The target is a small bacterial helix-turn-helix protein, and the binder is an antibody Fv with a heavy and a light chain. Their site spans two target helices and the neighbouring loops. Every structure and binding effect here is computed, not measured.

Target sequence: MDKKEKIKQDFGSHLQKLRVSKDLSIRKLASRSNLEYSQVQRIEQGKVNITLSTIHALAEGLEISTAELFTY

Starting design: VH: QVQLQESGPGLVKPSQTLSLTCTVSGYTSISVYSWNWIRQHPGKGLEWIGYIDGLGNTNYNPSLKSRVTISRDTSKNQFSLKLSSVTAADTAVYYCARLSEDLNYWGQGTLVTVSS VL: DVVMTQSPLSLPVTLGQPASISCRSSQSLQDSRGDNELEWFQQRPGQSPRLLIYGASNRYSGVPDRFSGSGSGTDFTLKISRVEAEDVGVYYCYQDRQKPRTFGQGTKLEIK

The two are predicted to dock like this:
Amino acid sequence: MDKKEKIKQDFGSHLQKLRVSKDLSIRKLASRSNLEYSQVQRIEQGKVNITLSTIHALAEGLEISTAELFTY
Amino acid sequence: QVQLQESGPGLVKPSQTLSLTCTVSGYTSISVYSWNWIRQHPGKGLEWIGYIDGLGNTNYNPSLKSRVTISRDTSKNQFSLKLSSVTAADTAVYYCARLSEDLNYWGQGTLVTVSS
Amino acid sequence: DVVMTQSPLSLPVTLGQPASISCRSSQSLQDSRGDNELEWFQQRPGQSPRLLIYGASNRYSGVPDRFSGSGSGTDFTLKISRVEAEDVGVYYCYQDRQKPRTFGQGTKLEIK
Repeated sequence: MDKKEKIKQDFGSHLQKLRVSKDLSIRKLASRSNLEYSQVQRIEQGKVNITLSTIHALAEGLEISTAELFTY
Repeated sequence: QVQLQESGPGLVKPSQTLSLTCTVSGYTSISVYSWNWIRQHPGKGLEWIGYIDGLGNTNYNPSLKSRVTISRDTSKNQFSLKLSSVTAADTAVYYCARLSEDLNYWGQGTLVTVSS
Repeated sequence: DVVMTQSPLSLPVTLGQPASISCRSSQSLQDSRGDNELEWFQQRPGQSPRLLIYGASNRYSGVPDRFSGSGSGTDFTLKISRVEAEDVGVYYCYQDRQKPRTFGQGTKLEIK
């Protein structure tokens, strides 16, 4: 697995863990992040190289810091 | 099948601390999901007390936050409620619950009476 | 806090007839995409609450199709198309869009 793919997969797995730990469905996280369901789903699957604004949106929806989003 | 069971003293004296434990059994770890305490006053409705999430972070109802502590013991798969400085107004049936549209589970509830 | 106001508080119904319960929230429960974070719970006598409806209109697993939810924003309705004896109990609306999470005061459904 190349480094770019591992970066996306590791983030996606961590995002899923955070979301599940807060007992949020993909739909609820998407809603609270003002993102589409498919965006959150594809991010968790490791299929997307996400933007800085998307990182901040996810952190808001999870009610955590952006730093915690990258603590894994 | 996941089950939640409340345990603790049914009678607590005024000014003391109410302490309850919820044991989560089945193929579910309390290190995952969010785990809630809710209470139901006699002849009244339901009041959300707070939760502890799978990372150990807590969130409390502001009306109770100065008196509430929710904690967990992951080795026993239990989470607990402590409510300090109780009065008769804290007499209620206390429930532990997972409040998720995916899987929604409630314990059977335990009555805690605050009386001299 | 988001105040959840139910109407009526007491609802006597004849077996086989429809029932309707209203819930009004003091703030919108709707997100920017039009989804509503409103749930309905049923508490039968002597039992713990159980989830009936989530997202204002989606039936939870195992809930009979005679239960339906509707509404958006601040105004929501739970309907039972034909009341059965097992439907006796107290019904609560609930929101978790804003903290703290809050319940309505409950509607007691009885067979008259």

Numbering runs sequentially along each chain, without an antibody scheme. Binder residues are labelled heavy or light. At the start, the heavy chain meets target Val20 to Ser25, while the light chain reaches target Lys28, Ser31, Arg32, Asn34 and Glu63.

## Round 1: heavy Ser34→Asn

Heavy Ser34, in CDR-H1, hydrogen-bonds through its backbone to target Asp23. Predicted binding after Ser34→Asn is about unchanged, so the start remains the running best.

Asparagine keeps that bond and adds packing against Asp23. A backbone bond needs no particular side chain, which probably explains the tolerance.

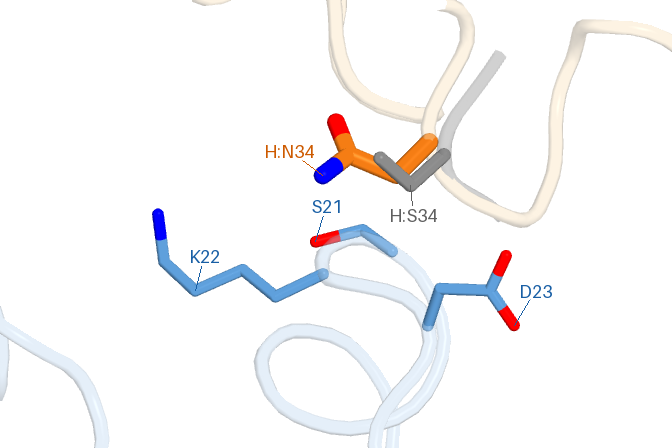
Heavy Ser34→Asn beside target Ser21, Lys22 and Asp23, with the old side chain gray, the new one orange and target residues blue. These views use one predicted model apiece and draw its polar contacts as dashes; the text follows the consensus of the predictions, so the two can differ.

## Round 2: heavy Tyr33→Val and Gly54→Ser

Heavy Tyr33, in CDR-H1, rests against target Val20 and Asp23 and shares a backbone hydrogen bond with Val20. Heavy Gly54, in CDR-H2, bonds backbone to backbone with target Ser21. Carrying both substitutions, the binder is predicted to bind far worse than the running best.

No reliable binding arrangement emerges. Valine may cover too little surface, or serine may crowd a close backbone approach, but their effects cannot be separated.

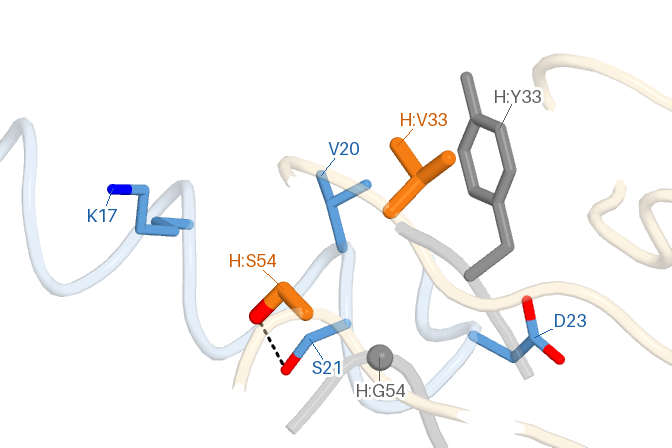
Heavy Tyr33→Val and Gly54→Ser with target Lys17, Val20, Ser21 and Asp23.

## Round 3: heavy Asp53→Gly and Glu101→Lys

Heavy Asp53, in CDR-H2, forms a salt bridge with target Lys22, and heavy Glu101, in CDR-H3, hydrogen-bonds to target Ser25. If both substitutions are made, binding is expected to be much poorer.

The variant cannot be placed with confidence. Removing two acids and adding a base plausibly suits this lysine- and arginine-rich site badly, though either substitution could dominate.

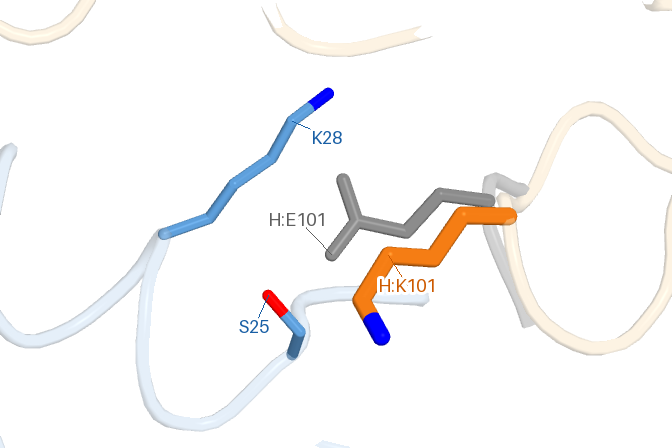
Heavy Glu101→Lys, overlaid on the earlier pose, with target Ser25 and Lys28.

## Round 4: heavy Leu103→Phe

Heavy Leu103 sits in CDR-H3 and makes no lasting contact with the target. Predicted binding improves after Leu103→Phe, and this becomes the running best.

Phenylalanine has no persistent target contact either, so the contacts do not explain the gain. The larger ring might support the loop from within the antibody.

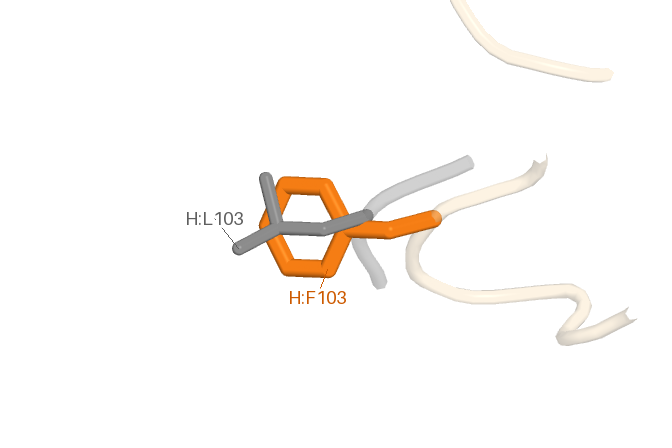
Heavy Leu103→Phe, with no target residue near enough to draw.

## Round 5: light Asp31→Ala

Light Asp31, in CDR-L1, hydrogen-bonds to target Ser31 and lies against both Ser31 and Arg32. With alanine here, the binder is predicted to bind worse than the running best.

Only the Arg32 packing survives, and the binder shifts. Heavy Tyr33 loses its packing on target Val20 and Asp23, while other heavy residues pick up contacts there. The aspartate's hydrogen bond may help hold the whole Fv in position.

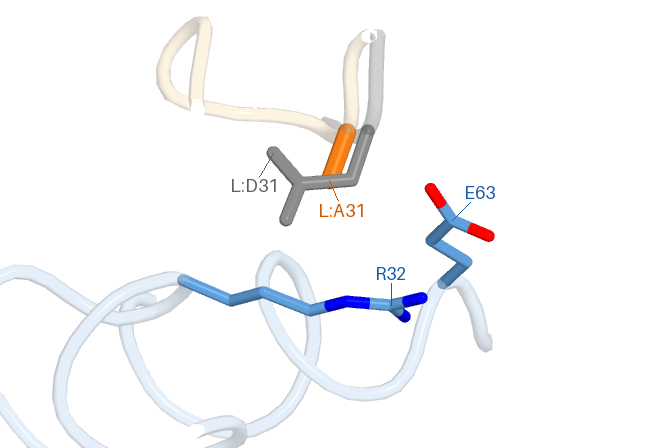
Light Asp31→Ala with target Arg32 and Glu63, the old binder overlaid on the new pose.

## Round 6: heavy Tyr33→Leu

Here heavy Tyr33, the contact with target Val20 and Asp23, changes alone. With leucine in its place, binding is expected to be far poorer.

No dependable pose is found. Hydrophobicity alone seems insufficient, perhaps because branched leucine cannot reproduce the broad, flat face of tyrosine.

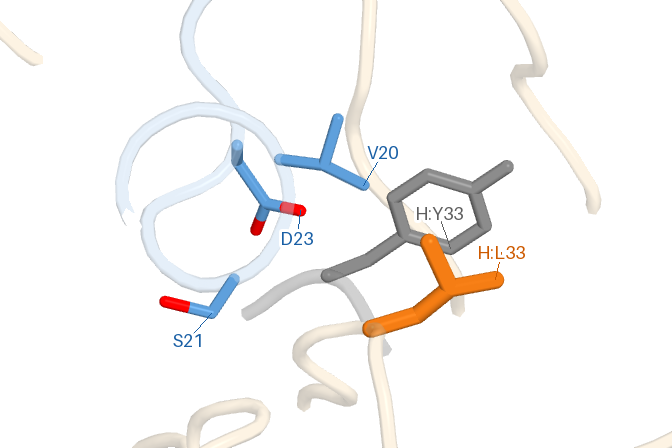
Heavy Tyr33→Leu near target Val20, Ser21 and Asp23.

## Round 7: light Arg33→Asn

In the running best, light Arg33 of CDR-L1 touches target Ser31, Asn34 and Leu35. It hydrogen-bonds to the backbones of Ser31 and Leu35 and forms a salt bridge with target Glu36. Predicted binding after Arg33→Asn is essentially the same, and the substitution is not kept.

Asparagine retains the Leu35 bond and rests against Glu36, while light Glu37 gains a hydrogen bond to target Ser31. The arginine's salt bridge appears dispensable.

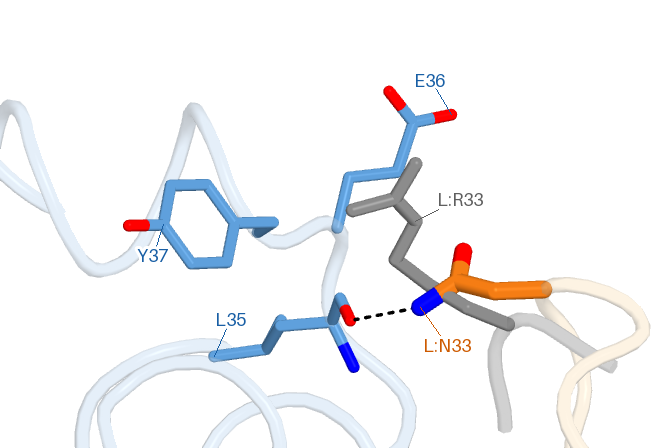
Light Arg33→Asn with target Leu35, Glu36 and Tyr37, the old binder overlaid on the new pose.

## Round 8: light Asp96→Arg

Light Asp96, in CDR-L3, forms salt bridges with target Lys28 and Arg32, plus a backbone hydrogen bond to Arg32. Carrying arginine, the binder is predicted to bind worse than the running best.

It adopts a different pose, with the arginine paired to target Asp23. Repulsion from the two former partners is the likely cause.

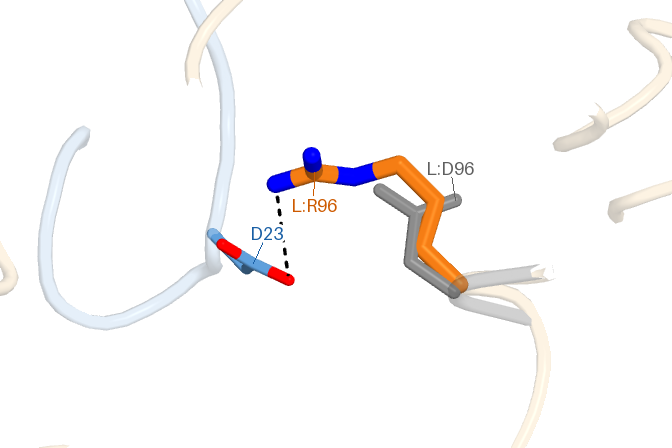
Light Asp96→Arg with target Asp23, the old binder overlaid on the new pose.

## Round 9: heavy Ser34→Asn and light Arg33→Lys

Heavy Ser34 now bonds to the backbone of target Lys22 as well as to Asp23. Light Arg33 contacts target Ser31 and Asn34 through Glu36. If both are substituted, binding is expected to be much weaker.

The complex has no trustworthy pose. Ser34→Asn was neutral in the starting design, and lysine preserves arginine's charge, so the contacts offer little explanation. Lysine, the pairing or the changed background could be responsible.

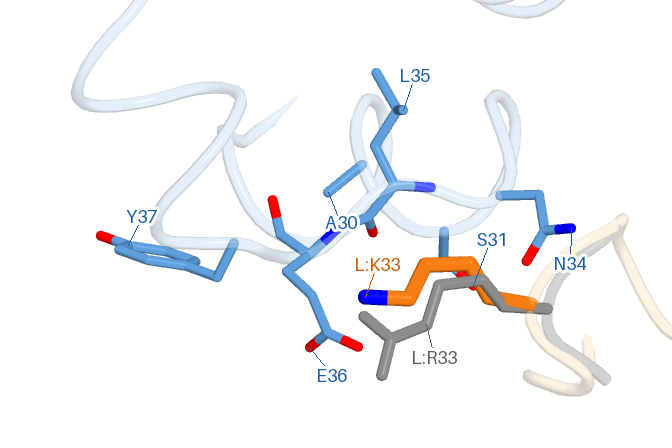
Light Arg33→Lys, overlaid on the earlier pose, with target Ser31, Asn34, Leu35 and Glu36.

## Round 10: heavy Tyr33→Phe and Glu101→Trp

Heavy Tyr33 covers target Val20 and Asp23. Heavy Glu101 touches and hydrogen-bonds to target Ser25, and here also pairs with target Arg27. Predicted binding falls sharply after the two substitutions.

No convincing arrangement is found. Phenylalanine lacks tyrosine's hydroxyl, and tryptophan replaces a charge with bulk. Either could matter, so whether the ring alone suffices at heavy 33 stays open.

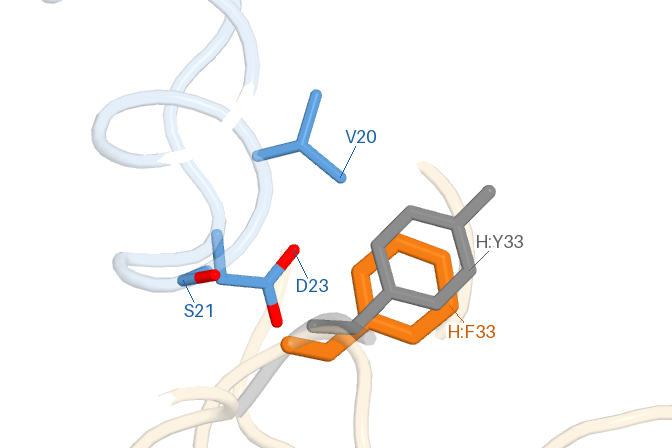
Heavy Tyr33→Phe beside target Val20, Ser21 and Asp23.

## Round 11: heavy Tyr33→Arg

This substitution puts a positive charge where heavy Tyr33 meets target Val20 and Asp23. The binder is predicted to bind far worse than the running best.

Arginine touches Asp23 without forming a salt bridge, and both Val20 contacts disappear. Light Glu37 also trades its salt bridge with target Arg32 for a hydrogen bond to target Ser31. A flexible, charged side chain seems a poor cover for nonpolar Val20.

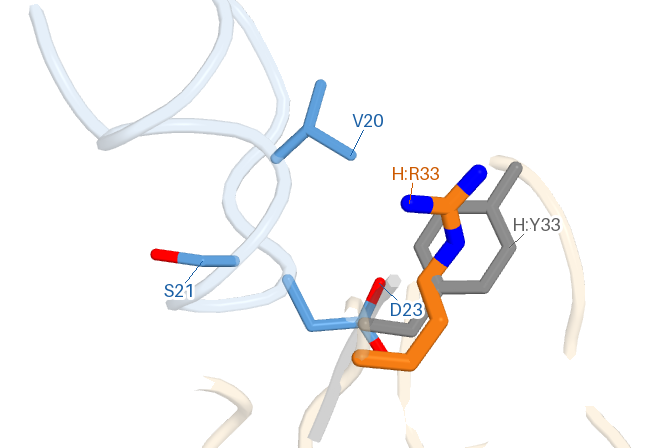
Heavy Tyr33→Arg with target Val20, Ser21 and Asp23.

## Round 12: heavy Tyr33→Asn

A small amide replaces the heavy Tyr33 ring against target Val20 and Asp23. With this substitution, binding is expected to be poorer, though less severely than with leucine or arginine.

Asparagine touches and hydrogen-bonds to Asp23 but loses Val20, and heavy Arg98 stops packing against Asp23. The new bond may partly compensate, yet tyrosine's reach across both target residues appears more valuable.

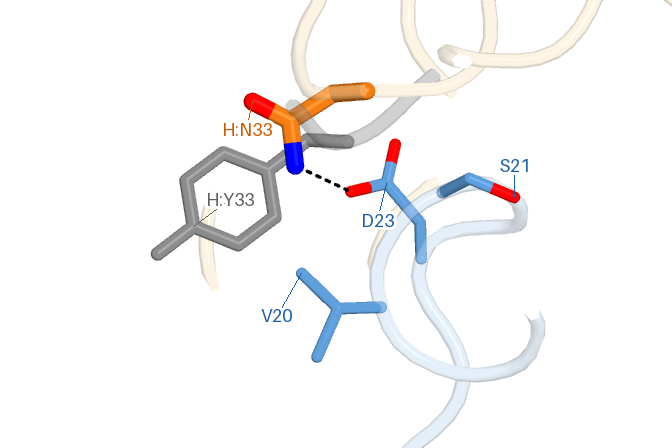
Heavy Tyr33→Asn next to target Val20, Ser21 and Asp23.

## Round 13: heavy Ser100→Ala

Heavy Ser100, in CDR-H3, only grazes target Asp23. Predicted binding after Ser100→Ala is greatly reduced.

The variant has no reliable pose, which so faint a contact cannot explain. The hydroxyl may help shape the loop carrying heavy Arg98 and Glu101.

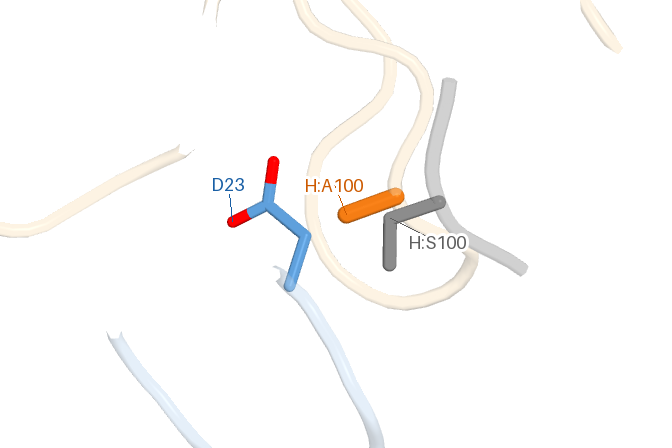
Heavy Ser100→Ala near target Asp23.

## Round 14: heavy Ser34→Ala

Heavy Ser34 bonds to the backbone of target Lys22 and, through its own backbone, to target Asp23. Carrying alanine, the binder is predicted to bind better, and it becomes the running best, with heavy Phe103 retained.

The Asp23 bond stays, the Lys22 bond goes, and light Arg33 loses its salt bridge with target Glu36. As with asparagine in round 1, the hydroxyl seems unnecessary, although these losses do not explain an improvement.

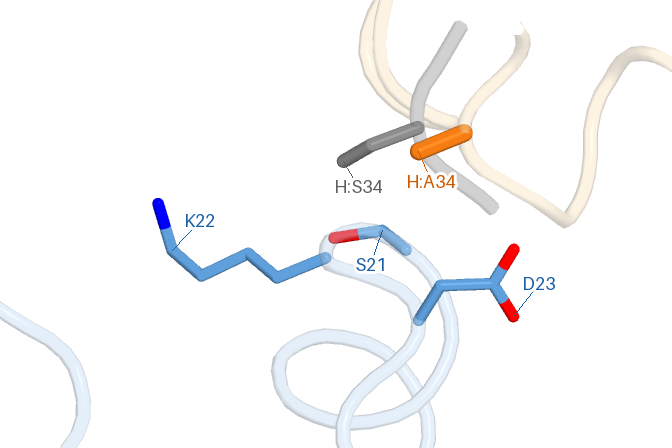
Heavy Ser34→Ala with target Ser21, Lys22 and Asp23.

## Round 15: light Ser32→Pro and Arg33→Gly

In CDR-L1, light Ser32 bonds to the backbone of target Arg32 and touches target Asn34. Light Arg33 touches target Ser31 and Asn34 and bonds to the backbones of Ser31 and Leu35. With both substitutions, binding is expected to be better, and both are carried forward.

Proline rests against target Arg32, and glycine keeps only the backbone bond to Ser31. Light Asp31 gains a bond to the Arg32 backbone, while light Asp35 now bonds to Ser31 through its own backbone. Proline and glycine often favor tight turns, so the pair may settle the loop, but neither can be credited alone.

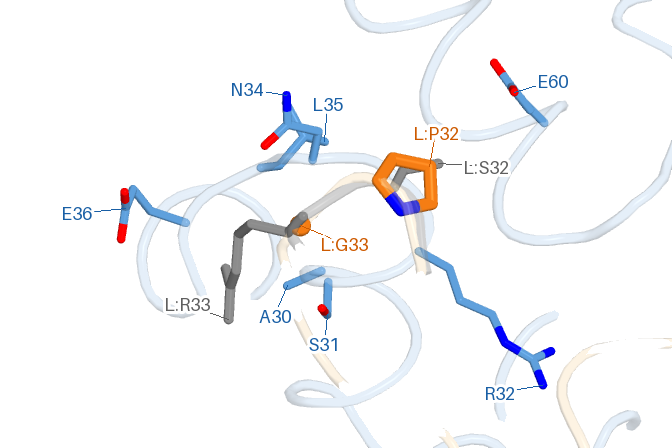
Light Ser32→Pro and Arg33→Gly with target Ser31, Arg32, Asn34 and Leu35.

## What this target wants

The overall best design carries heavy Ser34→Ala and Leu103→Phe with light Ser32→Pro and Arg33→Gly. It is predicted to bind far better than the start, with a confidently modelled interface.

Final design: VH: QVQLQESGPGLVKPSQTLSLTCTVSGYTSISVYAWNWIRQHPGKGLEWIGYIDGLGNTNYNPSLKSRVTISRDTSKNQFSLKLSSVTAADTAVYYCARLSEDFNYWGQGTLVTVSS VL: DVVMTQSPLSLPVTLGQPASISCRSSQSLQDPGGDNELEWFQQRPGQSPRLLIYGASNRYSGVPDRFSGSGSGTDFTLKISRVEAEDVGVYYCYQDRQKPRTFGQGTKLEIK

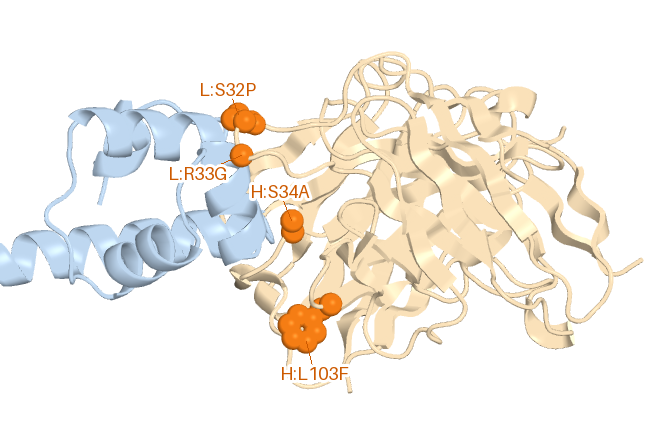
The final complex, with the target pale blue, the binder pale orange and side chains that differ from the start as orange spheres.

The predictions favor acidic side chains facing the target's bases. Light Asp96 pairs with target Lys28 and Arg32, light Glu37 with Arg32, heavy Asp53 with Lys22, and heavy Glu101 and light Asp35 with Arg27. Light Asp31 hydrogen-bonds to target Ser31. In the other direction, heavy Arg98 and light Lys99 meet target Asp23 and Glu63. Of these positions, only light Asp31 and Asp96 were tested singly.

The predictions also favor tyrosine at heavy 33, spanning target Val20 and Asp23, along with alanine at heavy 34, serine at heavy 100, phenylalanine at heavy 103 and the proline–glycine pair at light 32 and 33. They argue against replacing that tyrosine, removing the heavy Ser100 hydroxyl, stripping acids from the interface or pointing a positive charge at target Lys28 and Arg32.